Mutating a nanobody against a Stenotrophomonas DUF4189 protein

The target is a DUF4189 domain-containing protein from Stenotrophomonas.

Target sequence: MGCAPIPGASSGGAAQQSPPPPPQPTGEWIKTWGGIAVSASTSDAGVSTGHRSKKEAERKAVSECAASGASDCKVSMTYFNQCVSWVIPSGRTGNGLSGIGTGPTPGDAERAAQGVCKNDKPGACAPVYANCTEPLFRKY

Starting nanobody, numbered sequentially along the chain: QVQLVETGGGLVQPGGSLRLSCTASGFGSLPYFATWYRQAPGKQRELVAVITRNGDEKNYTDSVRGRFTISRDNTKNMVYLQMNSLKPEDTAVYYCNVLIRGSWGQGTQVTVSS

Structure prediction before any mutation:
Amino acid sequence: MGCAPIPGASSGGAAQQSPPPPPQPTGEWIKTWGGIAVSASTSDAGVSTGHRSKKEAERKAVSECAASGASDCKVSMTYFNQCVSWVIPSGRTGNGLSGIGTGPTPGDAERAAQGVCKNDKPGACAPVYANCTEPLFRKY
Amino acid sequence: QVQLVETGGGLVQPGGSLRLSCTASGFGSLPYFATWYRQAPGKQRELVAVITRNGDEKNYTDSVRGRFTISRDNTKNMVYLQMNSLKPEDTAVYYCNVLIRGSWGQGTQVTVSS
Repeated sequence: MGCAPIPGASSGGAAQQSPPPPPQPTGEWIKTWGGIAVSASTSDAGVSTGHRSKKEAERKAVSECAASGASDCKVSMTYFNQCVSWVIPSGRTGNGLSGIGTGPTPGDAERAAQGVCKNDKPGACAPVYANCTEPLFRKY
Repeated sequence: QVQLVETGGGLVQPGGSLRLSCTASGFGSLPYFATWYRQAPGKQRELVAVITRNGDEKNYTDSVRGRFTISRDNTKNMVYLQMNSLKPEDTAVYYCNVLIRGSWGQGTQVTVSS
């Protein structure tokens, strides 16, 4: 079920002037997507970046994750026009929970990722991946 | 069983070079990321370098950029770290990792001292 605009609904005054039309745009900003996929059974991963659709980013990340034989690759994160950070437990055992976070800057993304990560020793989790995607301007 | 064995460490004078190797066994093919980390006494383990499966992206911590080069040979399941212009601040145990949530090996000691 979708929403449709309600045509013709307005309240008007007889003396009102319409504003001038807005300037015509000379181009558009396009989202660029990244993705992260992981295999829970093998701990392998895949990443993607710079894609113009969410589905392309997802497919590429899953494909990269599965390239070494994993059969259970799933998307863990998609993001657009922002940064991602991925951190993992930094101790000798590797026990704990990895964290993936996003934010408008690399620092924001890492803080978010560290907040999700549960380290297997005192201190910060170790970074493994970081990336940012930028909007792309396309002229008409 | 997955095993990671780091080799190539040693004692070297400042300005010298070392090449670290990582043998990853128990894999049919190496995973997407291959990484080098290091841990100096009393410090947190830090990322040094990461490389993607095809080598099309490489990244380094700022303190080693321009001096260290990560590479991998997927046919031999090997990961390498070429370390040039070594400084005393590079003294650490170096670890490779090819799993996002994997175990760590014993590492290889690098000591840079005059």

All structures and binding outcomes here come from prediction rather than measurement.

We look first at asparagine in place of the nanobody's Arg53, in CDR2. The predicted call is a large reduction in binding. Arginine forms salt bridges with the target's Asp44 and Glu64 and hydrogen-bonds to the Glu64 backbone. The variant has no reliable pose, probably because short, neutral asparagine supplies neither the reach nor the charge.

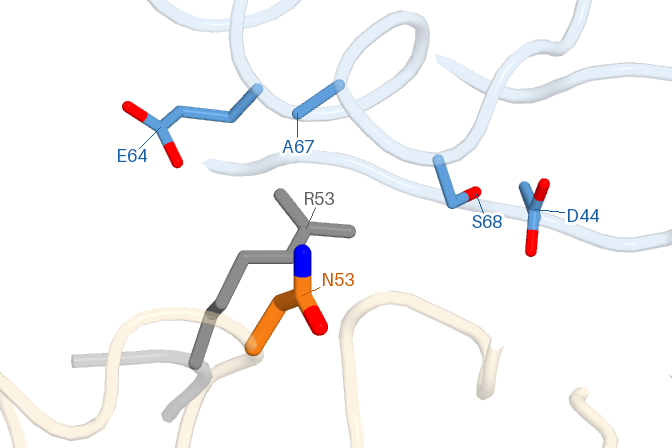
Asparagine in place of Arg53 near target Asp44 and Glu64, with the old side chain gray, the new one orange and target residues blue. In every panel, a dashed line is a polar contact in that particular model; some don't hold up in repeat predictions, and the text doesn't count them.

Isoleucine in place of the same Arg53 pushes predicted binding sharply downward. Again no convincing complex emerges. With both a polar and a hydrophobic substitute faring badly, I infer that this acidic patch favors a long, positive side chain.

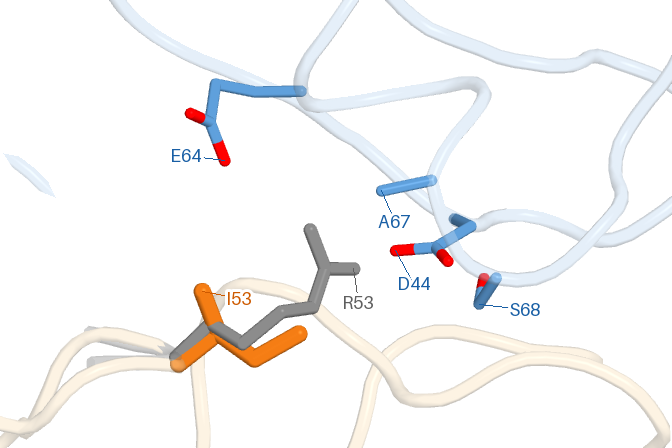
Isoleucine in place of Arg53, overlaid on the baseline pose near target Asp44 and Glu64.

Next comes isoleucine in place of Ala34, in CDR1, and predicted affinity improves. Neither residue touches the target steadily, so the effect looks indirect. The pose shifts: the nanobody's Phe33, Tyr37 and Val98 gain packing against the target's Ala45, Arg92 and Ser43, respectively. Meanwhile Tyr37 loses its hydrogen bond to the target's Pro127 backbone, and the nanobody's Ile100 leaves Ala45. This variant becomes the baseline.

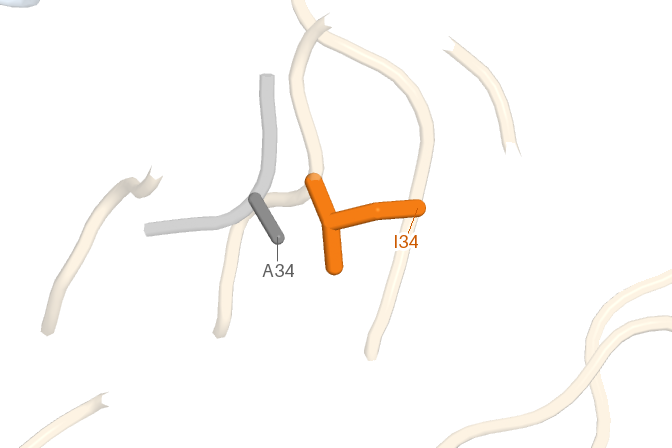
Isoleucine in place of Ala34, with no target residue close enough to draw.

With serine in place of Leu30, in CDR1, the modelled interaction loses strength against the baseline. Both residues only graze the target's Ser68, and the nanobody's Arg101 even gains a backbone hydrogen bond to the target's Arg92. The contacts do not explain the loss, and leucine stays.

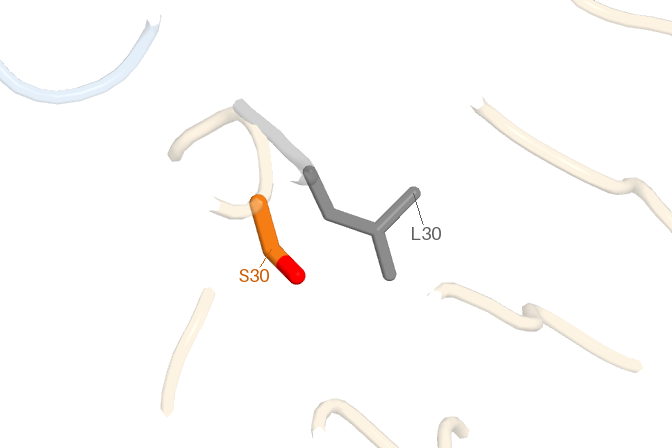
Serine in place of Leu30, with no target residue nearby to draw.

The next step combines glutamine in place of Ser29, isoleucine in place of Tyr32 and tyrosine in place of Arg53. The prediction is much weaker binding. In the baseline, Ser29 rests on the target's Ser68, Tyr32 covers its Ala45, Gly46, Val47 and Glu64, and Arg53 pairs with Glu64. The variant finds no dependable pose. Losing arginine could be enough, given the earlier steps, but the mutations cannot be separated.

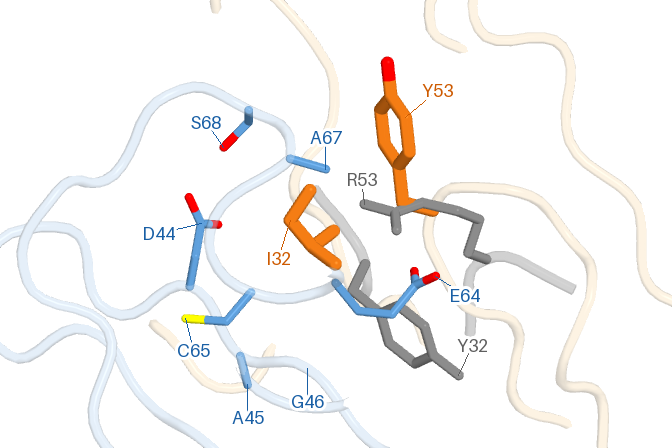
Isoleucine in place of Tyr32 and tyrosine in place of Arg53, near target Asp44, Ala45, Gly46 and Glu64.

Basically, phenylalanine in place of Val50, in CDR2, drives predicted binding far downward. Valine packs against the target's Val128, whereas the variant cannot be placed with confidence. The ring is probably too bulky for that spot.

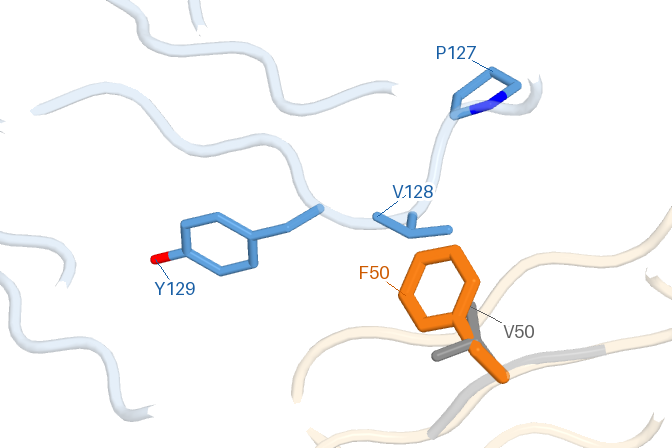
Phenylalanine in place of Val50, overlaid on the baseline pose beside target Pro127, Val128 and Tyr129.

With glutamate in place of Leu99, in CDR3, predicted affinity worsens greatly. Leucine lies against the target's Trp86 and Val128 while its backbone hydrogen-bonds to the target's Arg92. No reliable pose survives, presumably because burying a carboxylate against those hydrophobic side chains is costly.

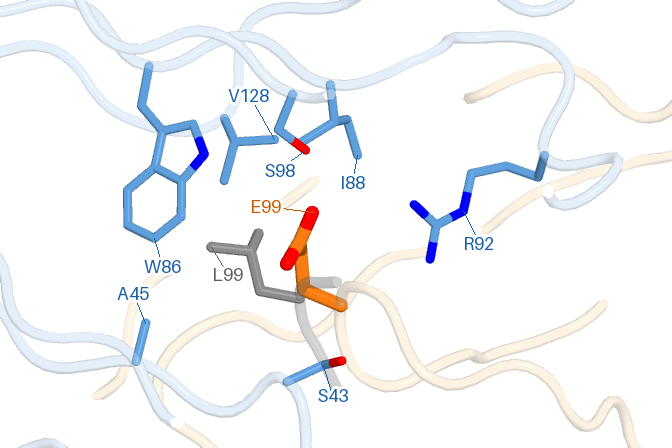
Glutamate in place of Leu99, near target Trp86, Arg92 and Val128.

The variant with isoleucine in place of Val50 makes a weaker modelled interaction than the baseline. Isoleucine still packs on the target's Val128, so no lost contact accounts for it. Taken with phenylalanine, it suggests a snug fit in which even an extra carbon is unwelcome.

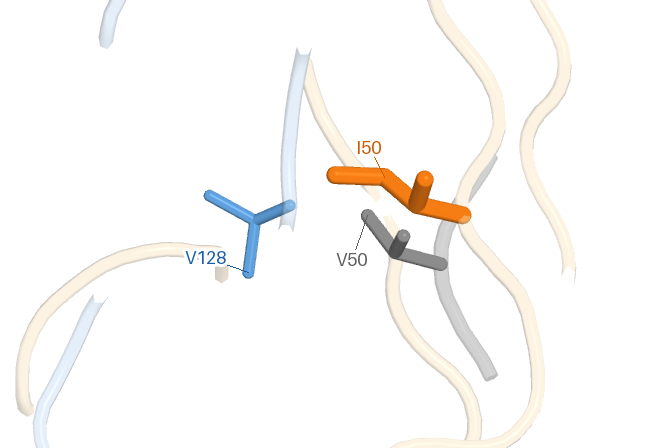
Isoleucine in place of Val50, beside target Val128.

We turn to tryptophan in place of Phe33, in CDR1. The predicted call is greatly reduced binding. Tryptophan keeps phenylalanine's contacts with the target's Ala45, Val47 and Tyr129 but loses Trp86. Elsewhere, the nanobody's Leu47 picks up the target's Val128, and its Ser29 comes off the target's Ser68. My reading is that the larger ring fits this hydrophobic surface poorly, so Phe33 stays.

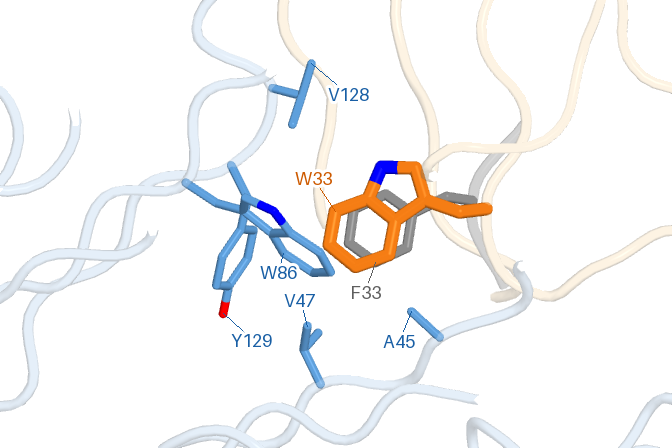
Tryptophan in place of Phe33, among target Ala45, Val47, Trp86 and Tyr129.

Together, asparagine in place of Tyr32, arginine in place of Asn54 and isoleucine in place of Asn59 push predicted binding strongly upward. Asn32 trades tyrosine's broad packing for hydrogen bonds, through its backbone to the target's Asp44 and through its side chain to the target's Ala45 backbone. In CDR2, Arg54 brushes the target's Lys60 and Glu64, where asparagine had no steady partner. Ile59 gives up a hydrogen bond to the target's Pro127 backbone and packs on Val128 and Tyr129, which plausibly suit a hydrophobic neighbor.

The nanobody's Phe33 also gains a backbone hydrogen bond to the target's Asp44, and Arg53 settles against the target's Ala67, though Ser29 loses its contact. No single mutation can take the credit, and all three enter the baseline.

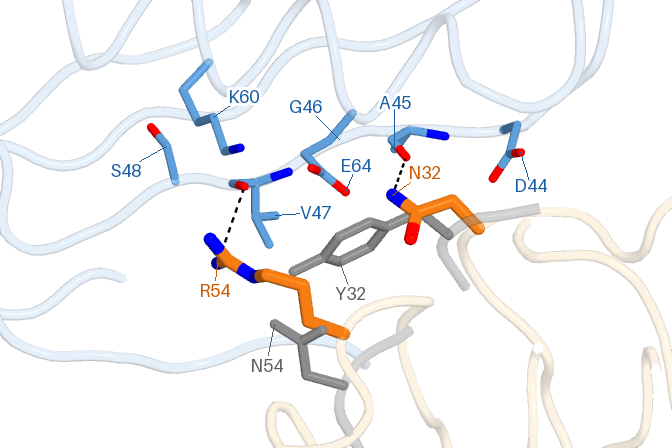
Asparagine in place of Tyr32 and arginine in place of Asn54, near target Asp44, Ala45, Lys60 and Glu64.

Next is leucine in place of Ile100, in CDR3, and predicted affinity improves. Leucine keeps isoleucine's backbone hydrogen bond to the target's Arg92, adds packing on the target's Ser43 and Trp86, and pairs backbone to backbone with Ser43. Moving the branch further from the main chain may let the loop sit closer.

The nanobody's Gln1 and Val98 also gain contacts with the target's Ser41 and Asp44, respectively. The target's Arg92 gains a hydrogen bond from the nanobody's Arg101 backbone, while losing hydrogen bonds with Tyr37 and Val98 and packing with Asn97. Leucine is carried forward.

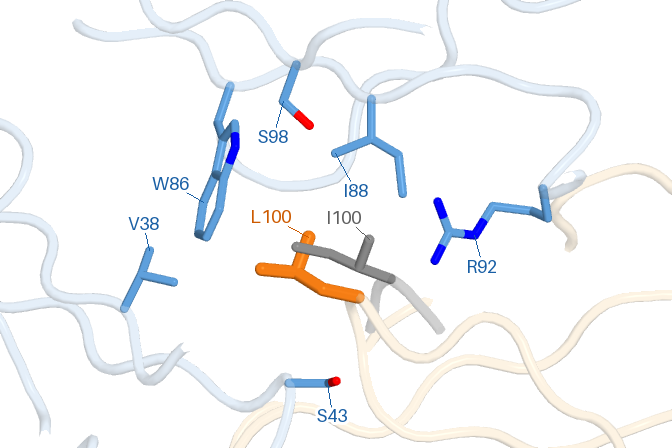
Leucine in place of Ile100, near target Ser43, Trp86, Ile88 and Arg92.

With isoleucine in place of Leu30, the modelled interaction keeps about the strength of the baseline. Both residues hydrogen-bond to the target's Ser68 through their backbone. Given the serine result, hydrophobic bulk may matter here more than exact branching. Leucine is retained.

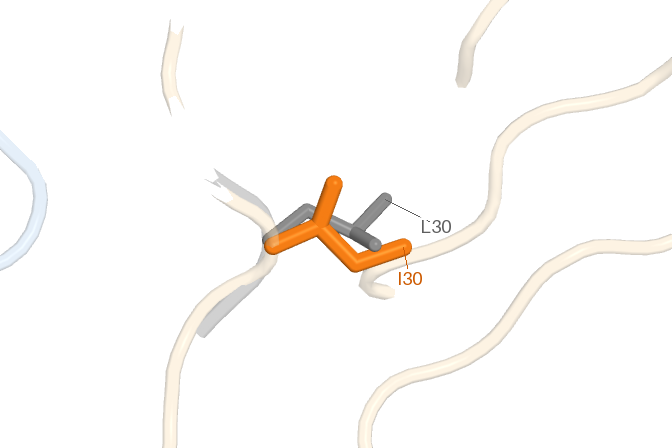
Isoleucine in place of Leu30, with no target residue within drawing range.

We then look at tyrosine in place of both Leu30 and Asn32, with glutamine in place of Leu100. The prediction is a large drop in binding. Tyr30 loses the hydrogen bond to the target's Ser68. Tyr32 recovers its old packing but gives up asparagine's hydrogen bonds to the target's Asp44, Ala45 and, in this baseline, Glu64. Gln100 leaves the target's Ser43, Trp86 and Arg92 for Ile88 and Ser98. New contacts elsewhere, including the nanobody's Phe33 on Trp86, apparently do not compensate, and the blame cannot be apportioned.

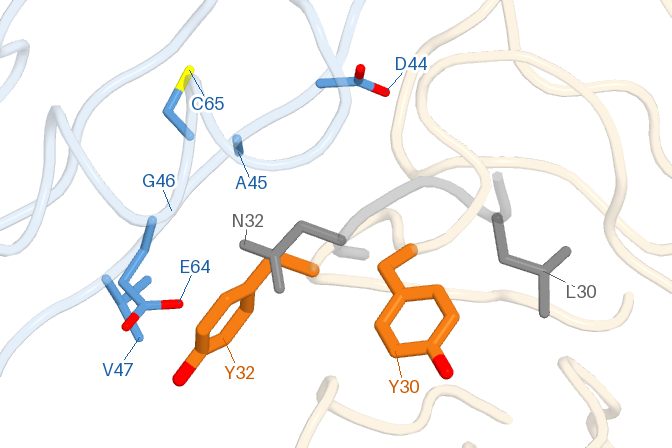
Tyrosine in place of both Asn32 and Leu30, with target Asp44, Ala45, Val47 and Glu64.

Serine in place of Asn32, asparagine in place of Thr52 and asparagine in place of Ile59 jointly send predicted binding far downward. Ser32 keeps the hydrogen bonds to the target's Asp44 and Glu64 but misses Ala45. Position 52, in CDR2, only skims the target's Val47 either way. Asn59 replaces the packing on the target's Val128 and Tyr129 with glancing contact at Pro127 and Val128. The nanobody's Arg53 and Arg54 both lose their hold on Glu64, and its Gln44 stops packing on the target's Lys121. Any of these losses could contribute.

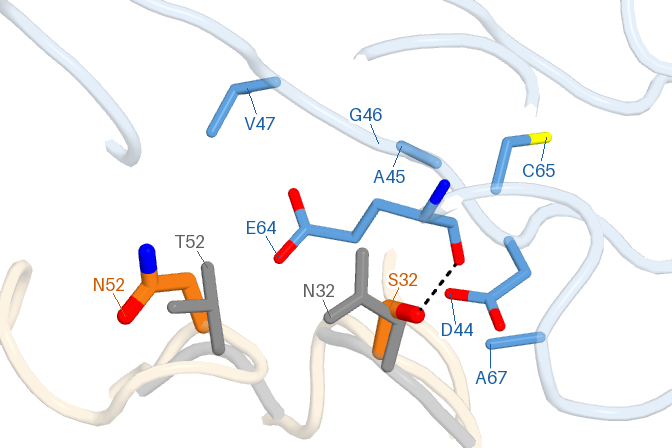
Serine in place of Asn32 and asparagine in place of Thr52, near target Asp44, Ala45, Val47 and Glu64.

With glutamate in place of Phe33, phenylalanine in place of Val50 and arginine in place of Gly102, predicted affinity worsens markedly. No trustworthy pose remains. Phe33 had covered the target's Ala45 to Val47 and Tyr129, an unlikely home for a charge, while Gly102, in CDR3, had only grazed the target's Arg92. Phenylalanine at 50 already fared badly alone, so this step says little about the other mutations.

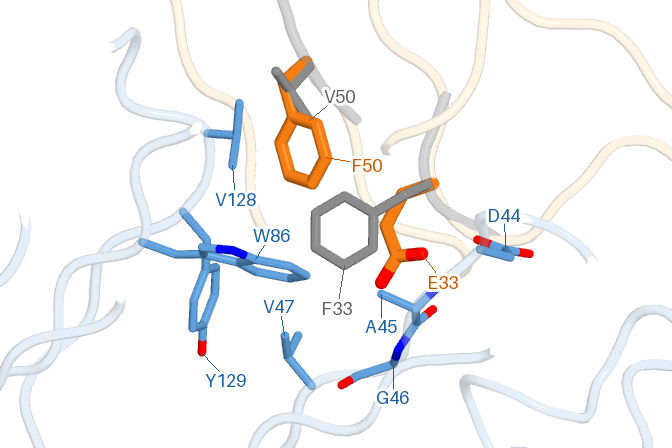
Glutamate in place of Phe33 and phenylalanine in place of Val50, overlaid on the baseline pose near target Val47, Val128 and Tyr129.

The variant with valine in place of Asn32, isoleucine in place of Val98 and phenylalanine in place of Leu100 loses much of the baseline's predicted strength. Its pose is unresolved. Valine cannot make asparagine's side-chain hydrogen bonds, and the larger CDR3 residues may crowd the target's Ser43, Asp44 and Trp86, where Val98 and Leu100 had packed. None of these causes is isolated.

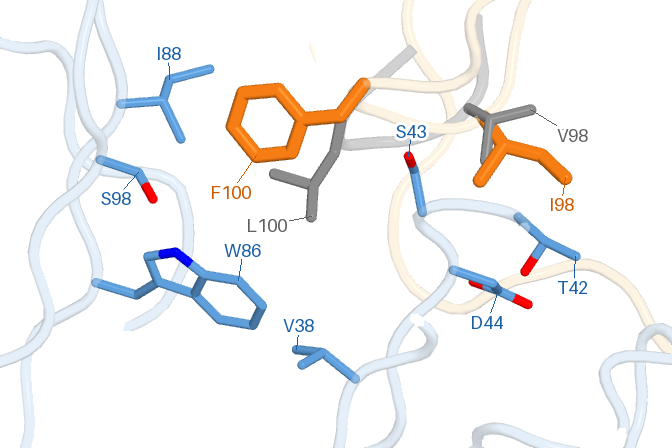
Phenylalanine in place of Leu100 and isoleucine in place of Val98, near target Ser43, Asp44, Trp86 and Ile88.

The best design overall carries Asn32, Ile34, Arg54, Ile59 and Leu100. It is predicted to bind far better than the starting nanobody, with a confidently modelled interface.

Final sequence: QVQLVETGGGLVQPGGSLRLSCTASGFGSLPNFITWYRQAPGKQRELVAVITRRGDEKIYTDSVRGRFTISRDNTKNMVYLQMNSLKPEDTAVYYCNVLLRGSWGQGTQVTVSS

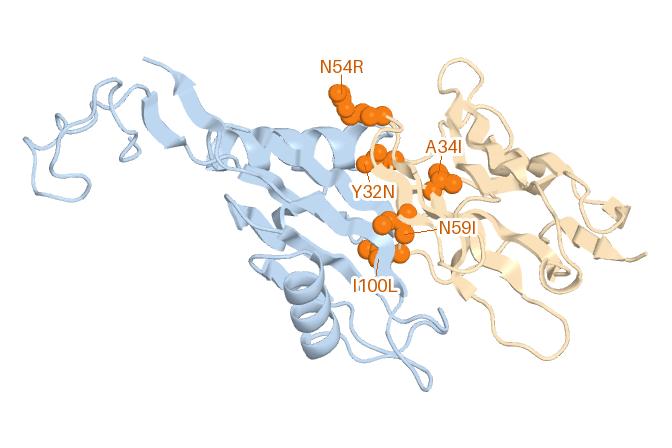
The whole final complex, with the target pale blue, the nanobody pale orange and side chains that differ from the start as orange spheres.

For this target, the predictions favor arginine at nanobody position 53, paired with the target's Glu64, and closely fitted hydrophobic residues over the target's Val47, Trp86, Val128 and Tyr129. On the nanobody those are Phe33, Val50, Leu99 and Leu100, with Leu100 also pairing backbones with the target's Ser43. They favor isoleucine at 34, apparently acting indirectly, and leucine or isoleucine at 30. Asn32, hydrogen-bonding to the target's backbone, Ile59, packing on Val128 and Tyr129, and Arg54 are supported only as a group, and Arg54 sits near the like charge of the target's Lys60.

The predictions disfavor removing the charge at 53, enlarging 33 or 50, introducing an acid at 99 and shrinking 30 to serine. On the hydrophobic surface, the right size appears to count for more than added bulk.